# Fitting a minibinder to the But2 C-terminal domain

How can a small helical protein grip a surface made of loops and short stretches of strand? The site mixes aromatic rings and prolines with polar groups that need new hydrogen-bond partners when water is displaced. It belongs to the ubiquitin 3 binding protein But2 C-terminal domain-containing protein from Xylariomycetidae.

Target sequence, possibly one domain of the protein: MHGQAILATALPLVSYAIARPLESRDASTDITITKLSATFPSSGPYGDPEVDSFVTISVTYPDPAAADSATLSTTCTVSWPSGTDPAPTEWTDCVDPTLSFRLPTDGWTSTGNFQVELWETLTSDGAGLDAAHLLRMNPSDPSSADSLLWCQTYGKFTATQCTLSGPYGQTPRTVTISATEGSARPN

Starting 64-residue binder: MAEIVKFLKKYLPEEFEKYKKLAKKAKNADEFEDFLYDDEDVMIPNFGYNYDEMLKQLLEEVKQ

Predicted starting complex, target first:
């Protein structure tokens, strides 16, 4: 417990923001990515330098105020300027700021092969759920279930666009992550 | 590399025919890659493909 156990557990006054209770230790820890839309300026050796990179995901996550398996939804985006490499790795708040999102350090291989990481804050003292997963397009078998991205371009001067799906976006995928509990959001 | 050619042939026959046409025109893999990227109507999956191997396999399909 180091720098994150800020408040004594006996003083809930300043904290309140995140619903409490952990009496539901058996509650789901699943965070599910239900959609992804990404754009990258590169198209192989070419690209469209006029577009910024972005990765946007839709997620469902446990409702910290509920004792059952109720979930909430939000969207999260990381974006960065064209020509910047590698992608930034800092945390960004989702539309619901109890969630944050990043492209973690050492998780980026290429526009079709990168990790995503989500954090959900559950308690006022900063504890929460950490969920990371590799997203890739499997070039040996793009129709297999482990080919989670479909990334494509149309010509030299267009951006690459990716979705969470099998080939051509015709088999939508979702990714359910059993999150790991943590006392603080990872650095 | 047979996997992407097999995939195009099975699931995307019109795209496969486009790829074969460009392969027949190309003098080498570099030119084949240029042709793919020059044609805005051709879908290019964003893999790190070996275009030498892809061209070779497409030309074998043309012979059949």
């Amino acid at each position: 417990m180091h720098g994150q156990a800020i408040l004594a557990t006996a003083l809930p006054l300043v904290s309140y923001a995140i619903a409490r209770p952990l009496e539901s230790r058996d509650a789901s820890t699943d965070i599910t990515i239900t959609k992804l839309s990404a754009t990258f300026p590169s198209s192989g050796p070419y690209g469209d330098p006029e577009v910024d990179s972005f990765v946007t995901i839709s997620v469902t996550y446990p409702d910290p105020a509920a004792a059952d398996s109720a979930t909430l939804s939000t969207t999260c985006t990381v974006s960065w300027p064209s020509g910047t490499d590698p992608a930034p790795t800092e945390w960004t708040d989702c539309v619901d700021p109890t969630l944050s999102f990043r492209l973690p350090t050492d998780g980026w291989t290429s526009t079709g092969n990168f990790q995503v990481e989500l954090w959900e804050t559950l308690t006022s003292d900063g504890a929460g759920l950490d969920a990371a997963h590799l997203l890739r397009m499997n070039p040996s078998d793009p129709s297999s279930a482990d080919s989670l991205l479909w990334c494509q371009t149309y010509g030299k001067f267009t951006a690459t666009q990716c979705t969470l799906s099998g080939p051509y976006g015709q088999t939508p995928r979702t990714v359910t992550i059993s999150a790991t509990e943590g006392s603080a959001r990872p650095n | 590399m047979a996997e992407i050619v097999k995939f195009l042939k099975k699931y995307l026959p019109e795209e496969f025919e486009k790829y074969k046409k460009l392969a027949k025109k190309a003098k080498n893999a570099d030119e084949f890659e240029d042709f793919l990227y020059d044609d805005e109507d051709v879908m290019i999956p964003n893999f790190g493909y070996n275009y030498d191997e892809m061209l070779k396999q497409l030309l074998e399909e043309v012979k059949q």

All structures and outcomes here come from computation, and none from an assay.

At the start, binder loop residues 43–47 run alongside the target's W150–Y154 segment. Binder F7 and L12 rest against target W150 and Y168 respectively, while the binder's third helix meets target Y46 and K156. Each mutant is built from and compared with the parent, the best design so far.

## 1. F7L/Y37W/M43P/N46D

What happens when helix 1, helix 3 and the binding loop change together? Predicted affinity is higher, and this mutant becomes the parent.

Binder L7 leaves target W150 for P142 and P167, while binder L8 and Y11 gain contact with target Y168. The larger W37 ring loses target P45 but adds target S43 and T153. In the loop, P43 gives up target W150 and Q152, and D46 keeps its hydrogen bonds to target T111 and C151 but loses T160. Broader packing may explain the gain, though no single swap can be credited.

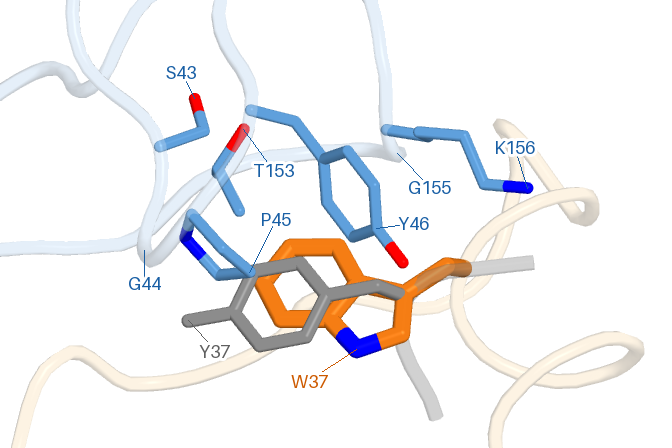
Y37W, with the old side chain gray, the new one orange, and target residues including S43, Y46, T153 and K156 blue. Only one of the repeated predictions is pictured each time, with dashes for its possible hydrogen bonds; some don't hold up in repeat predictions, and the text doesn't count them.

## 2. I44D

Can the binding loop take an aspartate at position 44? The swap is predicted to be severely damaging, so the parent stays.

Binder I44 packs against target T153 and shares a backbone hydrogen bond with it. The mutant cannot be placed reliably on the target. One possible reason is that a carboxylate is costly to strip of water and replaces the hydrocarbon contact poorly.

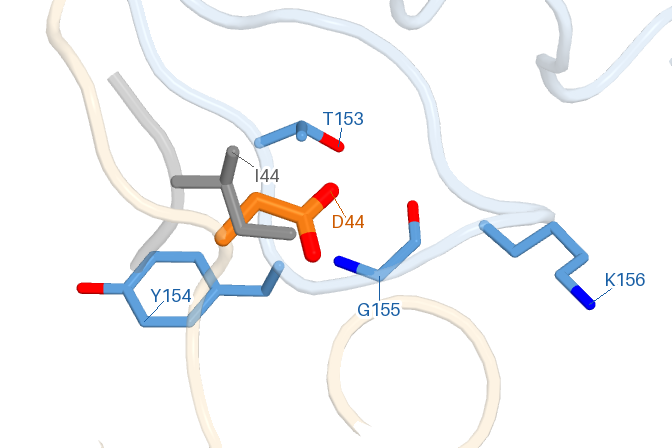
I44D laid onto the parent's pose, beside target T153–K156.

## 3. L12Y

How does tyrosine fare in the loop after helix 1? It is strongly disfavored by the calculation and is dropped.

Binder L12 lies against target Y168. A rigid, bulky ring may not fit there, but the mutant's placement is too uncertain to show why it fares badly.

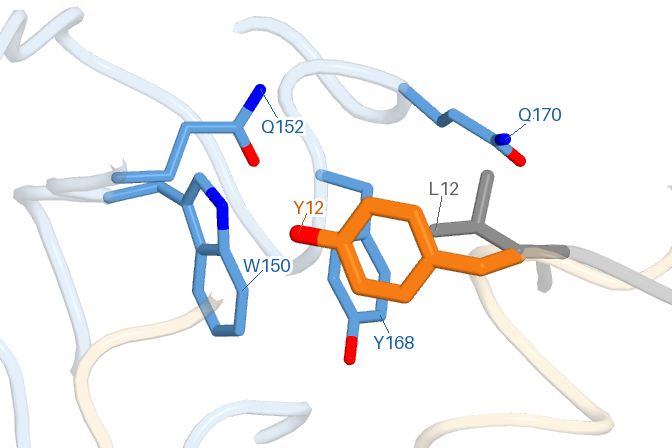
L12Y laid onto the parent's pose, near target W150, Q152, Y168 and Q170.

## 4. P45N/N50Y

What follows from exchanging a loop proline for asparagine and adding a ring to helix 4? The modelled interface deteriorates, and neither swap is kept.

Binder N45 still touches target W150 and adds a hydrogen bond to the C151 backbone, while Y50 lies against target P139 and S140. However, binder D46 loses its hold on target T111 and C151. Proline's restricted backbone may have positioned its neighbor, although the two swaps are not tested separately.

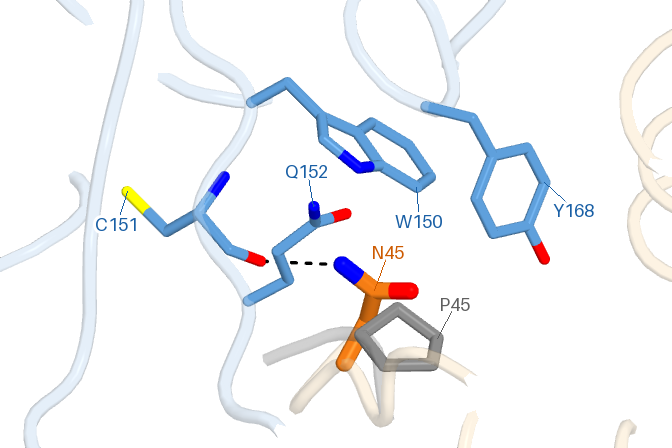
P45N beside target W150, C151, Q152 and Y168.

## 5. E3I/N50K

What about removing an acid from helix 1 and adding a base to helix 4? The pair is predicted to be advantageous and is carried forward.

Binder I3 grazes target S140 and P142, where E3 had no lasting contact. K50 settles against target P139, which N50 only brushed. Either the added hydrocarbon contact or the shift in charge could contribute.

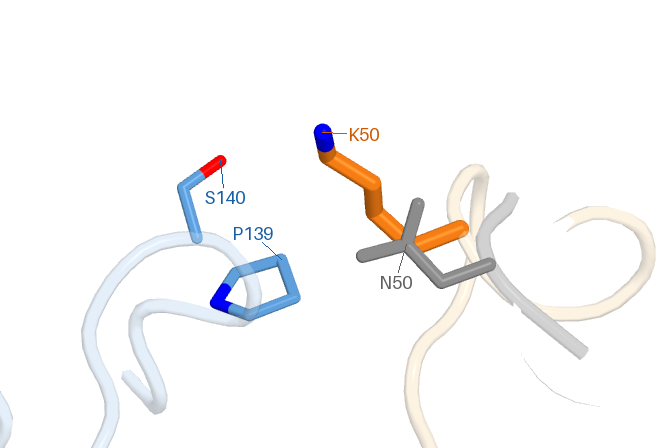
N50K beside target P139 and S140.

## 6. K50Q

Does it matter if position 50 becomes neutral again? Predicted affinity hardly changes, and the parent keeps K50.

Glutamine trades packing against target P139 for a hydrogen bond to S140, which binder L7 now also touches. The arrangements seem comparable, suggesting that positive charge is dispensable here.

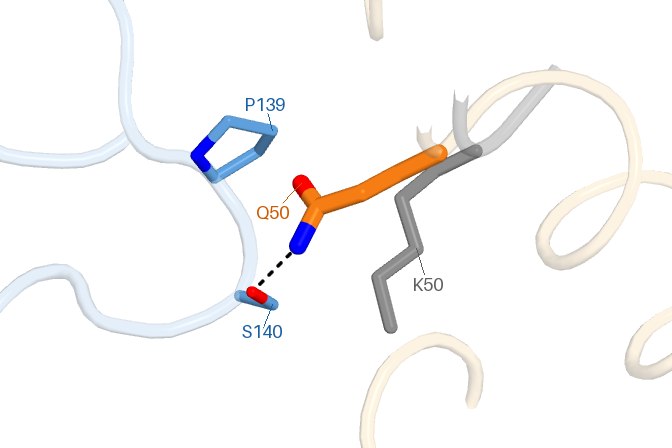
K50Q next to target P139 and S140.

## 7. L12R

How does arginine compare with leucine at position 12? The modelled interface improves, making this the new parent.

Binder R12 keeps the contact with target Y168, reaches W150, and hydrogen-bonds to Q152 and the Y168 backbone. Its flexible stem can lie along aromatic rings while its tip donates hydrogen bonds. That combination plausibly suits this spot better than leucine's plain hydrocarbon or tyrosine's stiff ring.

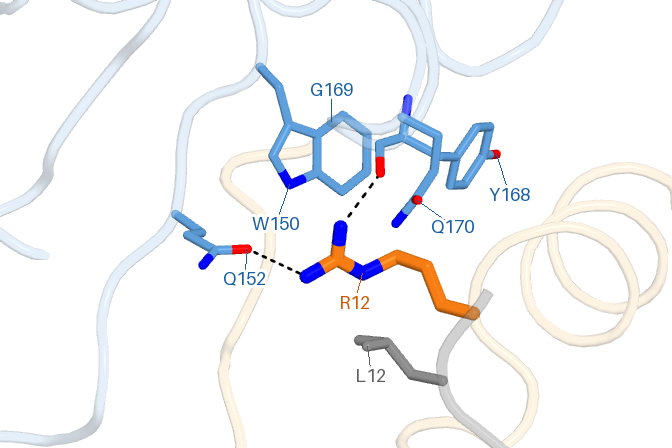
L12R among target W150, Q152, Y168, G169 and Q170.

## 8. R12F/W37Y

What if position 12 takes phenylalanine while helix 3 regains its tyrosine? Predicted affinity is far lower, and the parent stands.

Binder F12 touches only target Y168, losing W150 and arginine's hydrogen bonds. Y37 retains target Y46 and K156 but no longer covers target S43, T153 or G155. Both positions lose contacts, so the blame cannot be apportioned.

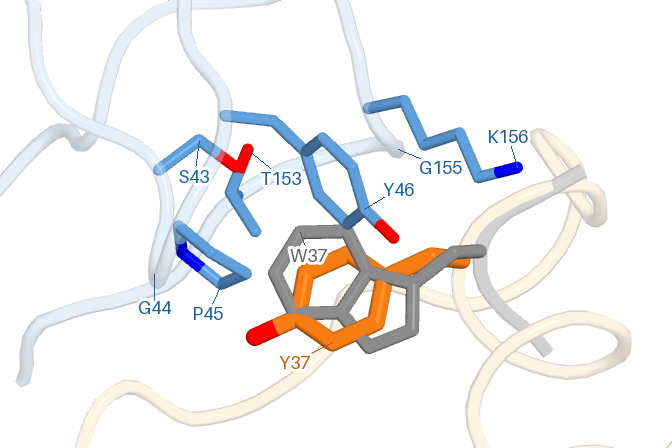
W37Y with target S43–Y46, T153, G155 and K156.

## 9. Y49D

What does an aspartate do in place of the loop tyrosine at 49? It is favored by the calculation and joins the parent.

Neither residue makes lasting contact with the target. Elsewhere, binder Y11 moves from target P142 to P167, but the contacts do not explain the gain.

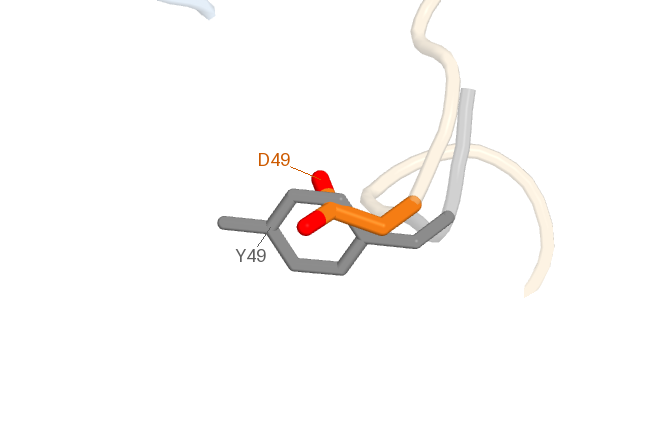
Y49D, with no target residue close enough to be drawn.

## 10. L7V

Is valine interchangeable with leucine in helix 1? The modelled interface deteriorates sharply, so L7 stays.

Binder V7 keeps target P142 and picks up P167, but loses S140 and Y168. Binder Y11 also loses its hydrogen bond to target Q170, R12 its packing with W150, and I44 its packing with T153. The shorter, beta-branched side chain may seat the helix differently and disturb contacts beyond its own.

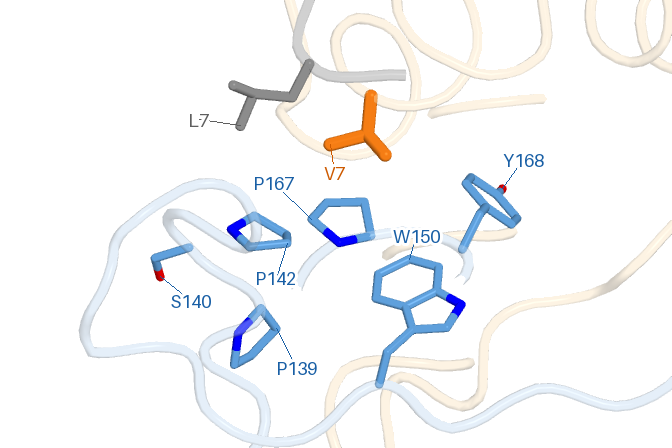
L7V near target S140, P142, W150, P167 and Y168.

## 11. E40P

How does the loop after helix 3 respond to proline? The swap is predicted to be tolerated, with no clear gain, and the parent is retained.

Both side chains merely skim target Y154. This peripheral position apparently depends little on charge or backbone freedom.

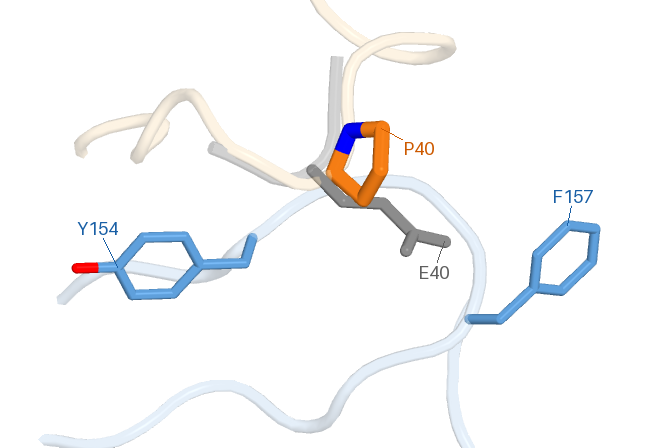
E40P near target Y154 and F157.

## 12. L8H/R12Q/I44K/K50R

What comes of these polar swaps spread across the interface? Together they are predicted to be very damaging, and none is kept.

Binder H8 gains a hydrogen bond to target Y168, and K44 gains one to the target Y154 backbone. However, Q12 loses target W150 and arginine's hydrogen bonds, R50 only grazes target P139 and S140, and L7 leaves target S140 and Y168. The new bonds apparently cannot offset these losses, though no swap is isolated.

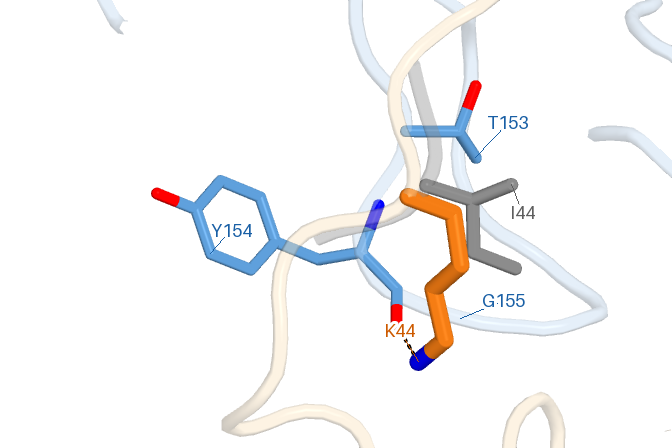
I44K alongside target T153, Y154 and G155.

## 13. L7F/Y11N/R12Q/I44V

Suppose position 7 grows while the other swapped side chains shrink: what results? Predicted affinity is lower, leaving the parent in place.

The binder shifts on the target. Its F7 touches only target P167, N11 loses tyrosine's contacts, and Q12 moves to target Q170. V44 keeps the backbone bond to target T153 without the packing. Binder Y19 gains a hydrogen bond to target Y168, and D34 a salt bridge to target K156, which may soften the combined loss.

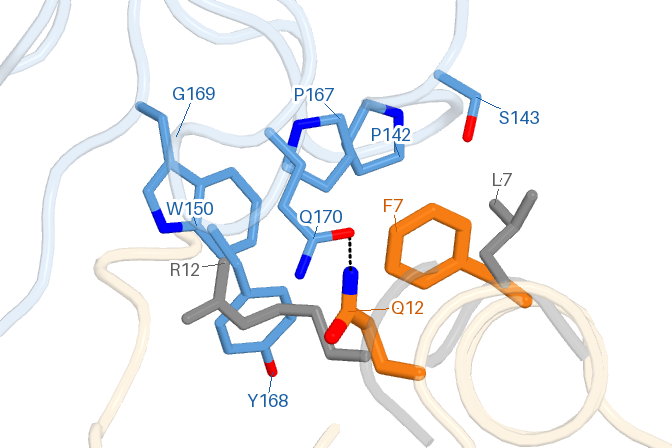
R12Q and L7F with target P142, W150, P167, Y168 and Q170.

## 14. D46G

What is the effect of removing the side chain at loop position 46? The calculation strongly disfavors it, and D46 remains.

Glycine preserves the backbone bond to target C151 but loses the hydrogen bond to T111 and the packing against C151 and T160. Binder W37 also slips off target S43 and Y46. The loop probably loses an anchor while becoming more flexible.

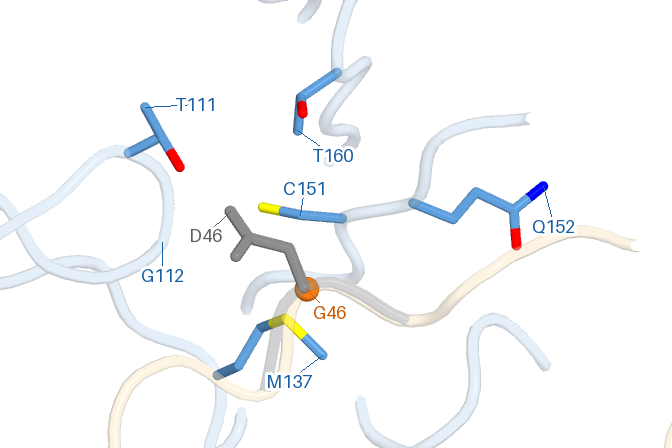
D46G near target T111, M137, C151 and T160.

## 15. P43R

How does arginine fare in place of the loop proline at 43? Predicted affinity is much lower, and the swap is discarded.

Binder R43 still packs against target Q152 and Y154 and even hydrogen-bonds to Y154. Elsewhere, binder Y11 loses target P167 and W37 loses target S43. These modest changes hardly explain the drop; proline may matter because it holds the loop in shape.

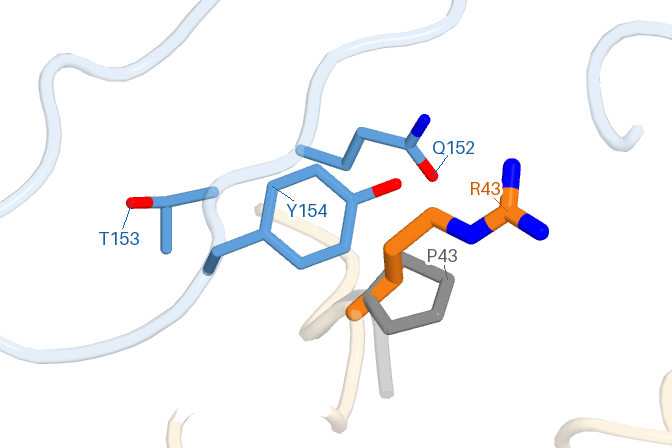
P43R beside target Q152, T153 and Y154.

## What this target wants

The best design is mutant 9, which carries E3I/F7L/L12R/Y37W/M43P/N46D/Y49D/N50K. Its predicted affinity is far higher than the starting design's, and its interface is modelled with confidence.

Final sequence: MAIIVKLLKKYRPEEFEKYKKLAKKAKNADEFEDFLWDDEDVPIPDFGDKYDEMLKQLLEEVKQ

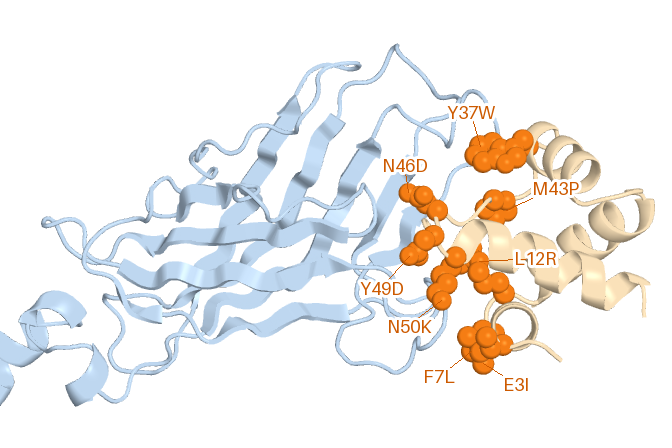
The final complex, with the target pale blue, the binder pale orange, and side chains that differ from the start as orange spheres.

The predictions favor a binder loop that pairs its backbone with target C151 and T153. It carries prolines at 43 and 45, a hydrophobic side chain at 44, and a short hydrogen-bond acceptor at 46 for target T111. Binder F47, never varied, lies against target M137, P139, W150 and Y168.

On one flank, they favor surrounding target Y168 with binder L7, L8, Y11 and R12, with single swaps supporting leucine's reach at 7 and arginine's mix of packing and hydrogen bonding at 12. On the other, binder W37 spans target Y46 and K156, beside a salt bridge from binder D38 to K156, although tryptophan is only tested alongside other swaps. At the edges, binder position 40 accepts glutamate or proline, 50 accepts lysine or glutamine, and 49 does better with aspartate than tyrosine.

The predictions argue against aromatic rings at binder position 12, valine at 7, arginine at 43, aspartate at 44 and glycine at 46, and against gaining a hydrogen bond at the expense of established contacts.